# Nanobody swaps against Pseudomonas SinR

The target is SinR from Pseudomonas.

Target sequence: MPQYLITYDLHQSGRNYEKVKQGITALGESAKLLESVWLVSHPYTASQIVDHLKVFIDGNDSVAVIELGKNWSTLRVLSEGVTFLKKHRP

Starting nanobody: QVQLQESGGGLVQAGGSLRLSCAASGSLSIGATMGWYRQAPGKEREFVAGILINGFARYADSVKGRFTISRDNAKNTVYLQMNSLKPEDTAVYYCAVKQSTSTGTTTYYYEVKTYWGQGTQVTVSS

Co-folded model of the target and the binder:
């Protein structure tokens, strides 16, 4: 089961953050790491995840989906993201 | 809570076709993933097919090319068209809904919960 980092840049001030969260969390097990960064566990490819997320953002927004490697380190991030990383990348 | 009701199972000769349906009711999230699993006598429950809200489908290798999953989001219903059926397809077929729920009091960690139907028997005779 692959895990991904998802990051986004929403150009409408403040409006669609809940909608993009809905799209991300619908993928399955997920955790917030930073203000615009989530971690997810999902069996589909990065390209398929991007296509899924298009429904939850507008045409001016940016999103990137990057598969996690094994090596990680964090400093002063959300504890939920660290919990996710320890579970999936012990 | 999500409740699932499968229908469309039955007895069919090898080479035949069946169409399974599963209607979901209750507290279904907008992003819920729907799918089908099966369990043959004496075997573990196995994945058959799954579908995302946007229609992307995934299949077990053993059914690819013969089975087609589809979803009607307005009706919260998933379908499994089973063609070219073989005796080894004989199993109880279970509808499944997978949806994320937050853990604890925060909305920063989500886990998947799987809801199961009661199953529908599919028997393929030679």
């Amino acid at each position: 089961m692959p895990q991904y980092l998802i990051t986004y840049d929403l150009h409408q001030s403040g409006r669609n953050y809940e909608k993009v969260k809905q799209g991300i969390t619908a993928l399955g097990e997920s955790a917030k790491l930073l203000e615009s960064v989530w971690l997810v566990s999902h069996p589909y490819t990065a390209s398929q995840i991007v296509d899924h997320l298009k429904v939850f953002i507008d045409g001016n927004d940016s999103v990137a989906v990057i598969e996690l490697g094994k090596n990680w380190s964090t400093l002063r991030v959300l504890s939920e993201g660290v919990t996710f990383l320890k579970k999936h990348r012990p | 809570q999500v409740q699932l009701q499968e229908s469309g199972g039955g007895l069919v000769q090898a080479g035949g076709s069946l169409r399974l349906s599963c209607a979901a009711s209750g507290s279904l999230s907008i992003g819920a993933t729907m799918g089908w699993y099966r369990q043959a006598p004496g075997k573990e429950r196995e994945f058959v097919a799954g579908i995302l809200i946007n229609g992307f489908a995934r299949y077990a290798d053993s059914v690819k090319g013969r089975f087609t999953i589809s979803r009607d989001n307005a009706k919260n219903t998933v379908y499994l068209q089973m063609n070219s059926l073989k005796p080894e397809d004989t199993a109880v077929y279970y509808c499944a809904v997978k949806q994320s729920t937050s853990t604890g009091t925060t909305t920063y960690y989500y886990e998947v919960k799987t809801y199961w139907g009661q199953g529908t028997q599919v028997t393929v005779s030679s």

Every structure and outcome here is computed rather than measured, with each effect reflecting how a model rates the predicted interface.

## 1. F56S and S100D

With F56S in CDR2 and S100D in CDR3, the candidate ranks far below the starting design, which remains the baseline. In the baseline, binder Phe56 lies against target Tyr44, Gln48 and Asp51, while Ser100 hydrogen bonds to the target backbone at Thr25 and Gly28. The candidate cannot be placed reliably. Losing the ring may cost packing, and aspartate may suit backbone carbonyls poorly, but neither effect is isolated.

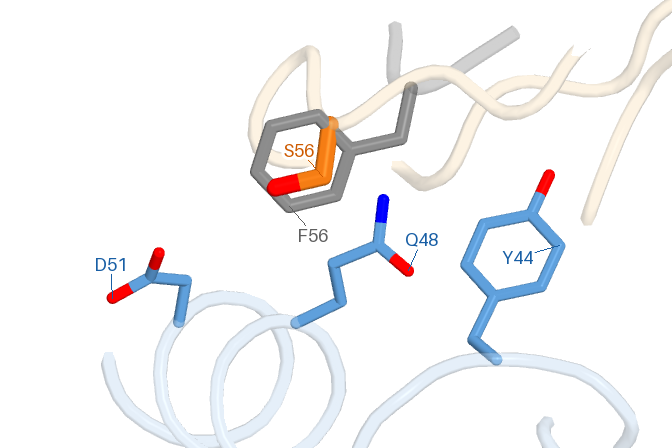
F56S is shown with the old side chain in gray, the new one in orange, and target Tyr44, Gln48 and Asp51 in blue. The close-ups each come from a single predicted structure, whose polar contacts are dashed; the discussion ignores those that don't recur across predictions.

## 2. F56Y and T107Y

Pairing F56Y with the CDR3 swap T107Y outperforms the baseline in silico, and both carry forward. Binder Tyr56 keeps the phenylalanine's contacts and adds a hydrogen bond to target Asp51, a plausible source of the gain. At binder position 107, the backbone bond to target Lys21 survives, though threonine's side-chain bond goes. The backbone of binder Gly50 also gains a bond to target Tyr44.

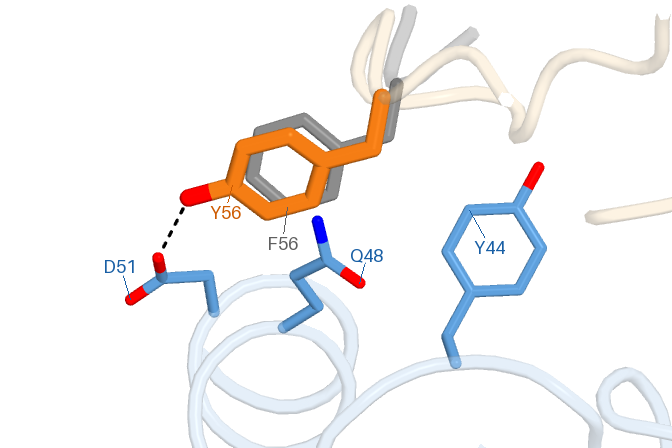
F56Y appears beside target Tyr44, Gln48 and Asp51.

## 3. Y56K and Y108H

Computed binding drops sharply with Y56K and the CDR3 swap Y108H, so neither is kept. Binder Tyr108 normally pairs backbones with target Lys32 and rests against Lys32, Leu78 and Glu80. No dependable pose emerges. Lysine could in principle pair with target Asp51, but giving up both tyrosines may sacrifice too much packing.

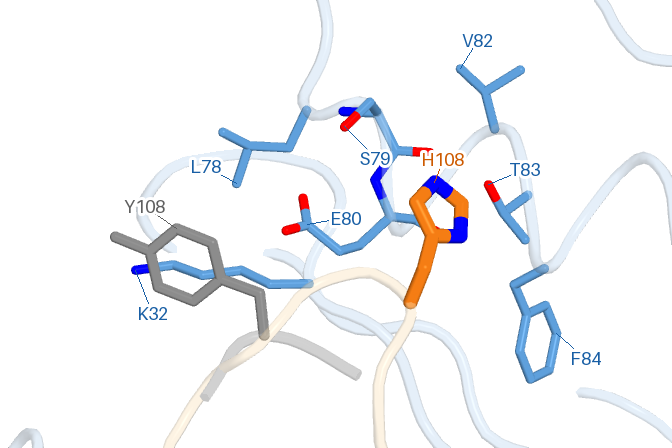
Y108H is overlaid on the earlier design's pose, near target Lys32, Leu78 and Glu80.

## 4. N54R and Y110S

The candidate carrying N54R in CDR2 and Y110S in CDR3 ranks far lower and is set aside. Binder Asn54 only grazes the target, whereas Tyr110 nestles against target Lys21, Thr25 and Trp38 and pairs backbones with Ser30. The new arrangement is uncertain. Serine probably leaves the ring's space unfilled, although the bulky arginine could also interfere.

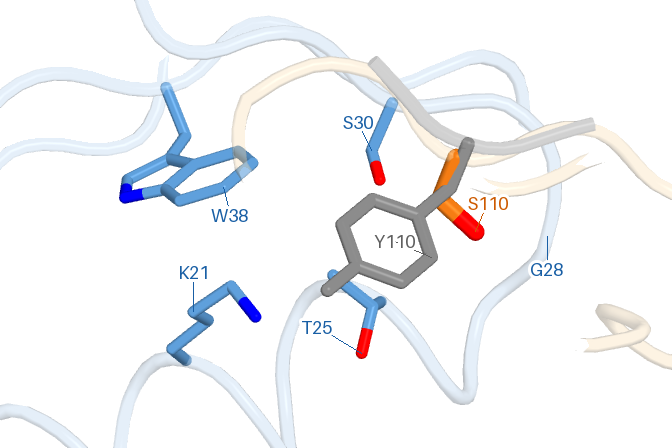
Y110S is drawn with target Lys21, Thr25, Ser30 and Trp38.

## 5. G31Y and L52V

Together, G31Y in CDR1 and L52V in CDR2 underperform heavily in silico, and the baseline stands. Binder Gly31 just brushes target Ala26, and binder Leu52 leans on target Tyr44. Without a trustworthy pose, the cause is conjecture: tyrosine may crowd the loop, or the shorter valine may fall short of the target's ring.

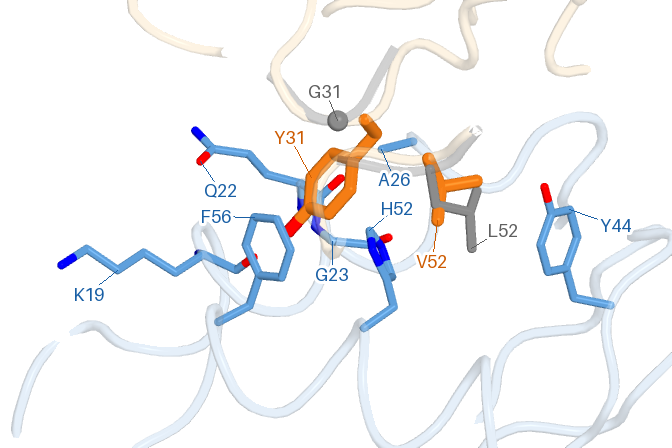
L52V and G31Y are laid onto the earlier pose, with target residues including Ala26 and Tyr44.

## 6. R58F and Y108S

Combining the CDR2 swap R58F with Y108S sends computed binding far down, and both are dropped. Binder Arg58 lies along target Pro43 and Tyr44 in the baseline, but the candidate has no well-defined placement. Serine could preserve backbone pairing with target Lys32, yet seems too small to cover Leu78 and Glu80 as tyrosine does.

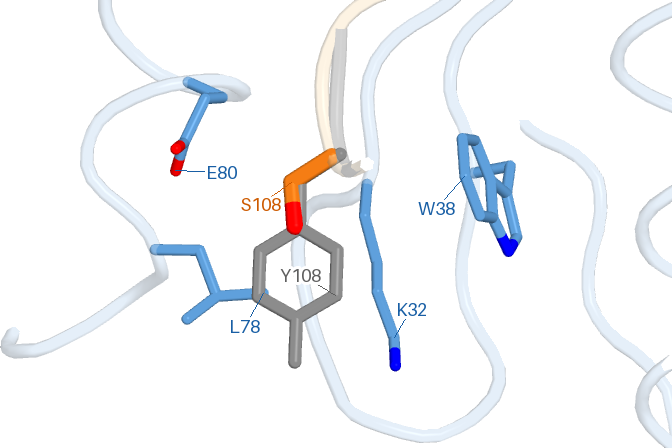
Y108S sits among target Lys32, Trp38, Leu78 and Glu80.

## 7. Y109V and Y110D

The adjacent CDR3 swaps Y109V and Y110D rank much lower, leaving the baseline unchanged. Binder Tyr109 hydrogen bonds to target Glu29 and spreads across Ala31, Glu80, Thr83 and Phe84. The model cannot settle the candidate on the target. Removing neighboring rings likely strips away packing, and aspartate adds negative charge near an already acidic patch.

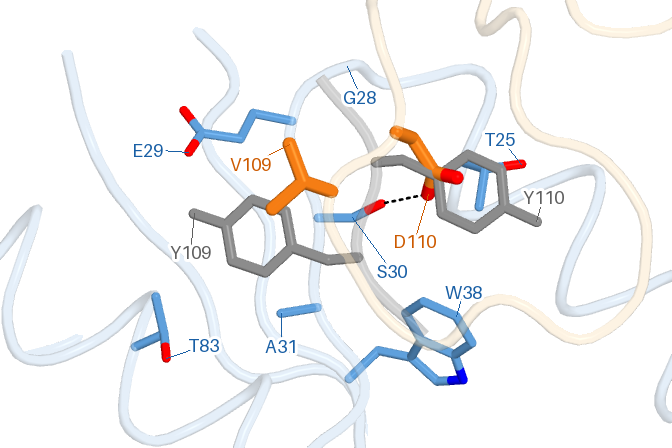
Y109V and Y110D are shown with target Thr25, Glu29, Trp38 and Thr83.

## 8. G31W and T106H

With G31W in CDR1 and T106H in CDR3, computed binding falls steeply, so the baseline holds. Binder Thr106 hydrogen bonds to target Glu80, which histidine may not reproduce, though the new contacts cannot be read reliably. As with G31Y, a large ring replaces glycine, hinting at limited room or a need for flexibility.

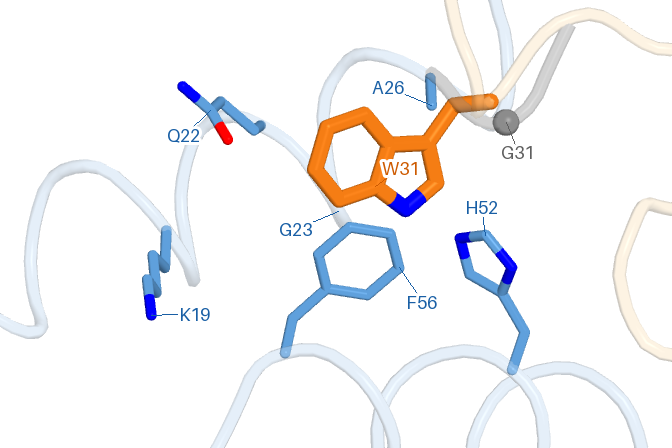
G31W is superimposed on the earlier pose, near target Gln22, Gly23 and Ala26.

## 9. G50D and Y56R

The CDR2 swaps G50D and Y56R outperform the baseline in silico by a wide margin. Binder Asp50 keeps glycine's backbone bond to target Tyr44 and adds a side-chain hydrogen bond and packing there. Binder Arg56 gives up contact with target Tyr44 and Gln48 but forms a salt bridge with Asp51, whose backbone now also bonds to binder Asn54.

The swaps appear to divide the work, with aspartate holding the target's tyrosine and arginine matching its carboxylate. Their separate contributions are unresolved. Both join Tyr107 in the new baseline.

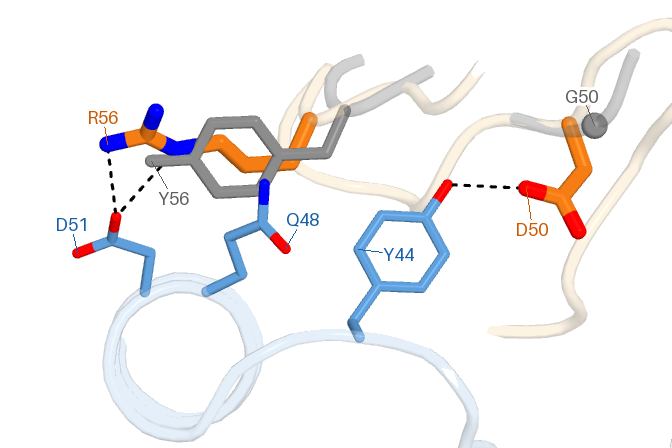
Y56R and G50D face target Tyr44, Gln48 and Asp51.

## 10. D50G and N54I

Applying D50G and N54I in CDR2 gives a far lower ranking, and neither stays. Binder Gly50 has no lasting target contact, and Ile54 trades asparagine's bond to the target Asp51 backbone for contact with target His52. Binder Ile30 also leaves target Phe56, and binder Arg58 loses its backbone bond to target Tyr44. The polar side chains may therefore help position the surrounding loops.

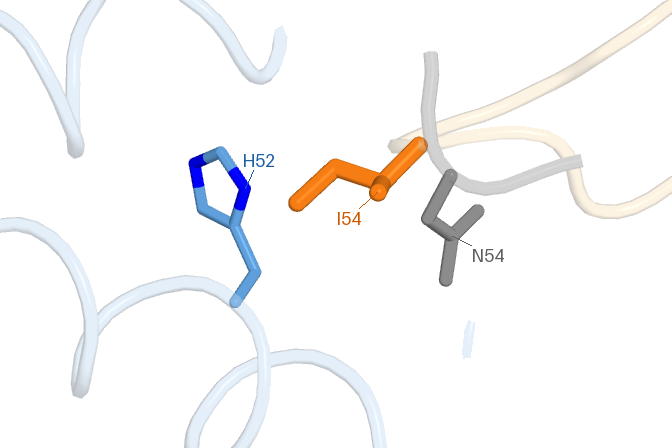
N54I is shown by target His52, with the old binder laid onto the new pose.

## 11. A57L and Y107W

A57L in CDR2 plus Y107W underperforms severely in silico and is discarded. Binder Ala57 only skims target Tyr44 and Gln48, while binder Tyr107 bonds to target Lys21 through its backbone. These sparse contacts do not explain the drop, and the candidate's pose is too uncertain to show whether the larger side chains crowd anything.

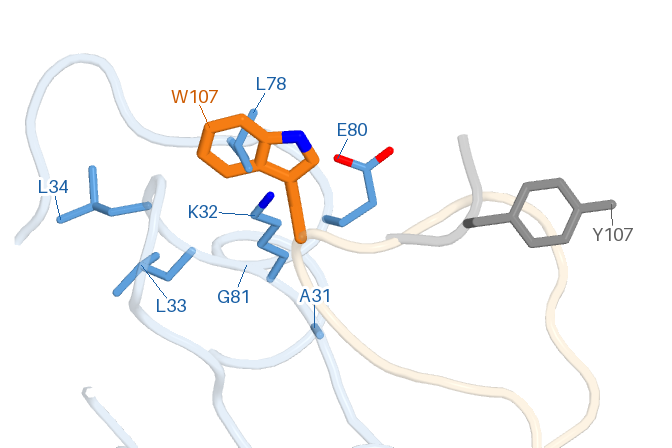
Y107W is placed on the earlier pose, alongside target Lys32, Leu33, Leu34 and Leu78.

## 12. S100H and Y109F

Computed binding goes far down with the CDR3 swaps S100H and Y109F, so the baseline remains. Binder Phe109 retains tyrosine's packing but lacks the hydroxyl that bonds to target Glu29. Binder His100 touches target Thr25 without serine's bond to its backbone. Binder Glu111 is no longer near the like-charged target Glu29, but the lost hydrogen bonds apparently outweigh any relief.

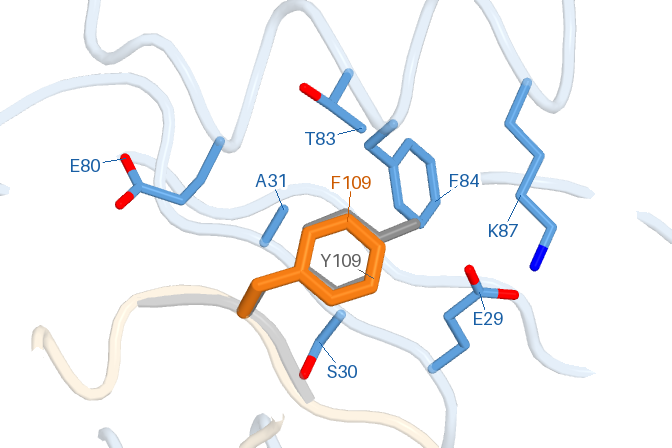
Y109F is drawn against target Glu29, Ala31, Glu80, Thr83 and Phe84.

## 13. R58D and Y110R

The candidate with R58D and Y110R ranks far below the baseline and is not adopted. By now, binder Arg58 supplements its packing with a backbone bond to target Tyr44, and binder Tyr110 with a side-chain bond to target Lys21. No convincing complex is predicted. The new arginine may repel that lysine, while aspartate may be too short to cover target Pro43 and Tyr44.

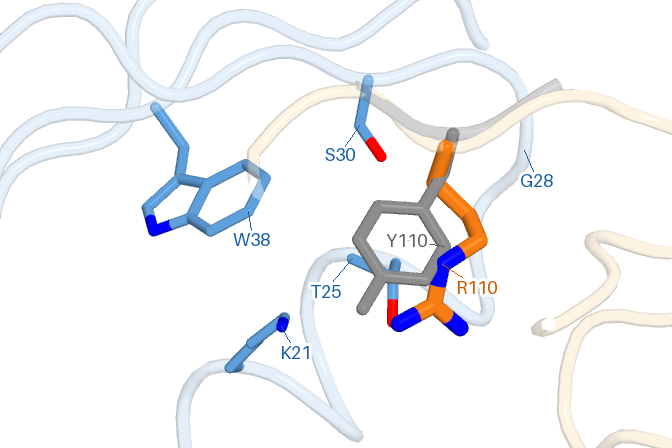
Y110R appears with target Lys21, Thr25 and Trp38.

## 14. I30S and R56F

Introducing I30S in CDR1 with R56F lowers computed binding, and the baseline is retained. Binder Ser30 scarcely reaches target Phe56, where isoleucine makes a hydrophobic contact. The binder's own Phe56 lies against target Gln48 and Asp51 and restores a backbone bond to Tyr44, but cannot form the salt bridge. Either loss could account for the decline.

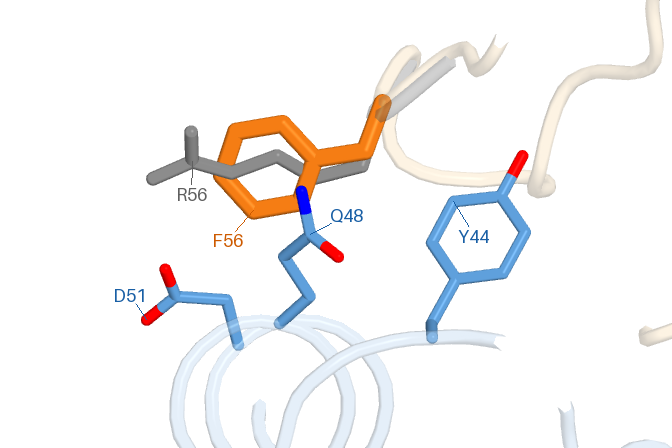
R56F is pictured next to target Tyr44, Gln48 and Asp51.

## 15. Y109Q and E111Y

In CDR3, Y109Q and E111Y underperform in silico and are left out. Of tyrosine's broad footprint, binder Gln109 keeps only target Glu80. Binder Tyr111 removes the negative charge near target Glu29 but finds no consistent partner. Easing that repulsion seems insufficient to offset the missing ring and hydrogen bond at position 109.

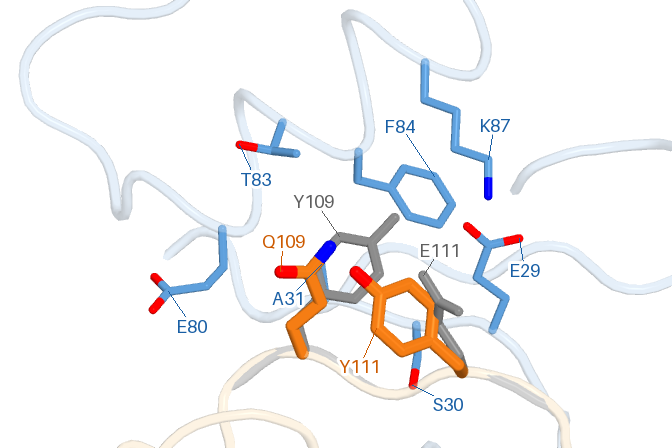
Y109Q and E111Y are displayed with target Glu29, Glu80, Thr83 and Phe84.

## 16. A32M and Y109V

A lower ranking follows A32M in CDR1 and Y109V, so neither carries forward. Binder Ala32 is marginally in contact with target Ala26, and methionine gains no stable hold. Binder Val109, like glutamine, reaches only target Glu80. Hydrogen bonds from binder Asn54 to target Asp51 and binder Thr106 to target Glu80 also disappear, suggesting a wider loosening.

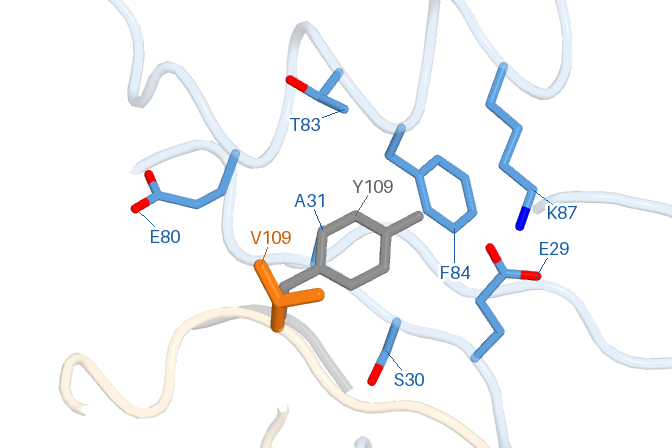
Y109V is seen near target Glu29, Ala31, Glu80 and Phe84.

## 17. R58F and Y107S

R58F with Y107S brings computed binding down sharply, and the baseline stays. Binder Phe58 meets target Tyr44 and Gln48 but loses Pro43 and the backbone bond to Tyr44. Binder Asp50 also loses its packing and backbone bond there. Binder Ser107 drops the backbone bond to target Lys21, which suggests that side chains here influence loop placement. A regained bond from binder Ser100 to target Gly28 evidently does not compensate.

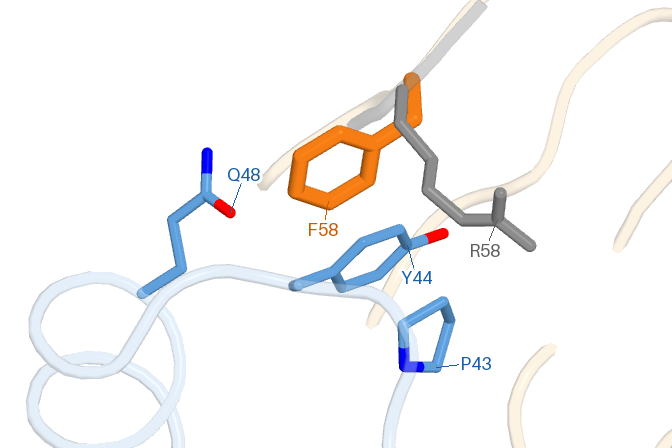
R58F lies beside target Pro43, Tyr44 and Gln48.

## 18. D50G and Y107P

The pair D50G and Y107P ranks far lower and is not kept. Binder Gly50 holds target Tyr44 by its backbone alone. Binder Pro107 loses the bond to target Lys21, perhaps because proline constrains the loop. Binder Arg58 again loses its backbone bond to target Tyr44, and binder Tyr108 slips off target Leu78.

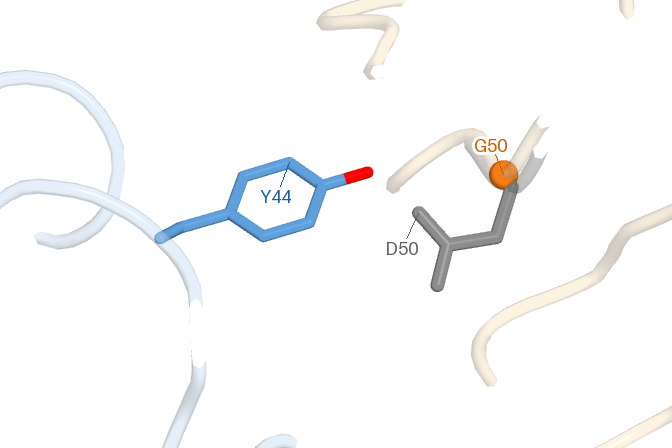
D50G is shown with target Tyr44.

## The best design and what SinR favors

Candidate 9 is the best overall, carrying G50D, F56R and T107Y relative to the start. It ranks far above the starting nanobody, and its interface is predicted with confidence.

Final sequence: QVQLQESGGGLVQAGGSLRLSCAASGSLSIGATMGWYRQAPGKEREFVADILINGRARYADSVKGRFTISRDNAKNTVYLQMNSLKPEDTAVYYCAVKQSTSTGTTYYYYEVKTYWGQGTQVTVSS

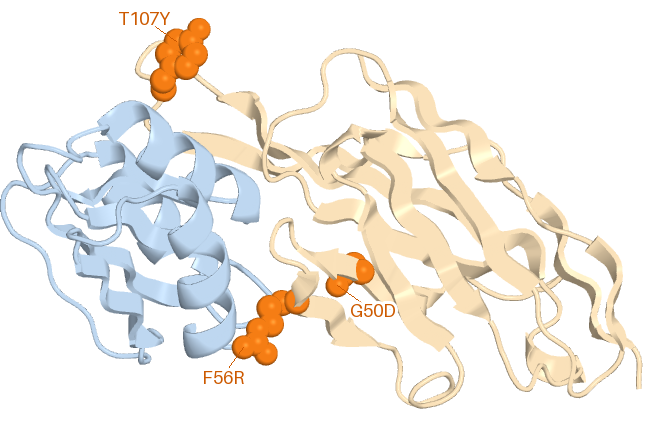
The whole final complex shows the target in pale blue and the binder in pale orange, with side chains that differ from the start as orange spheres.

Because every candidate pairs two swaps, preferences at single positions are inferences. In CDR3, the predictions favor tyrosines at binder positions 108 to 110. Tyr108 and Tyr110 pair backbones with target Lys32 and Ser30 while their rings cover the nearby surface, and Tyr109 combines broad packing with a hydroxyl for target Glu29. Small hydrogen-bonding side chains appear to suit binder positions 100 and 106. Tyrosine is the best-supported choice at 107, although its contact is through the backbone.

In CDR2, the predictions favor polar partners for target Tyr44 and Asp51. Binder Asp50, Leu52 and Arg58 surround the tyrosine, with leucine supplying nonpolar packing, while Asn54 and Arg56 engage the aspartate. Nearby, binder Ile30 in CDR1 and Ile53 give target Phe56 hydrophobic cover.

The predictions disfavor candidates that shrink or charge the CDR3 tyrosines, put large rings at binder Gly31, replace Arg58, return Asp50 to glycine, or exchange hydrogen bonds for packing alone.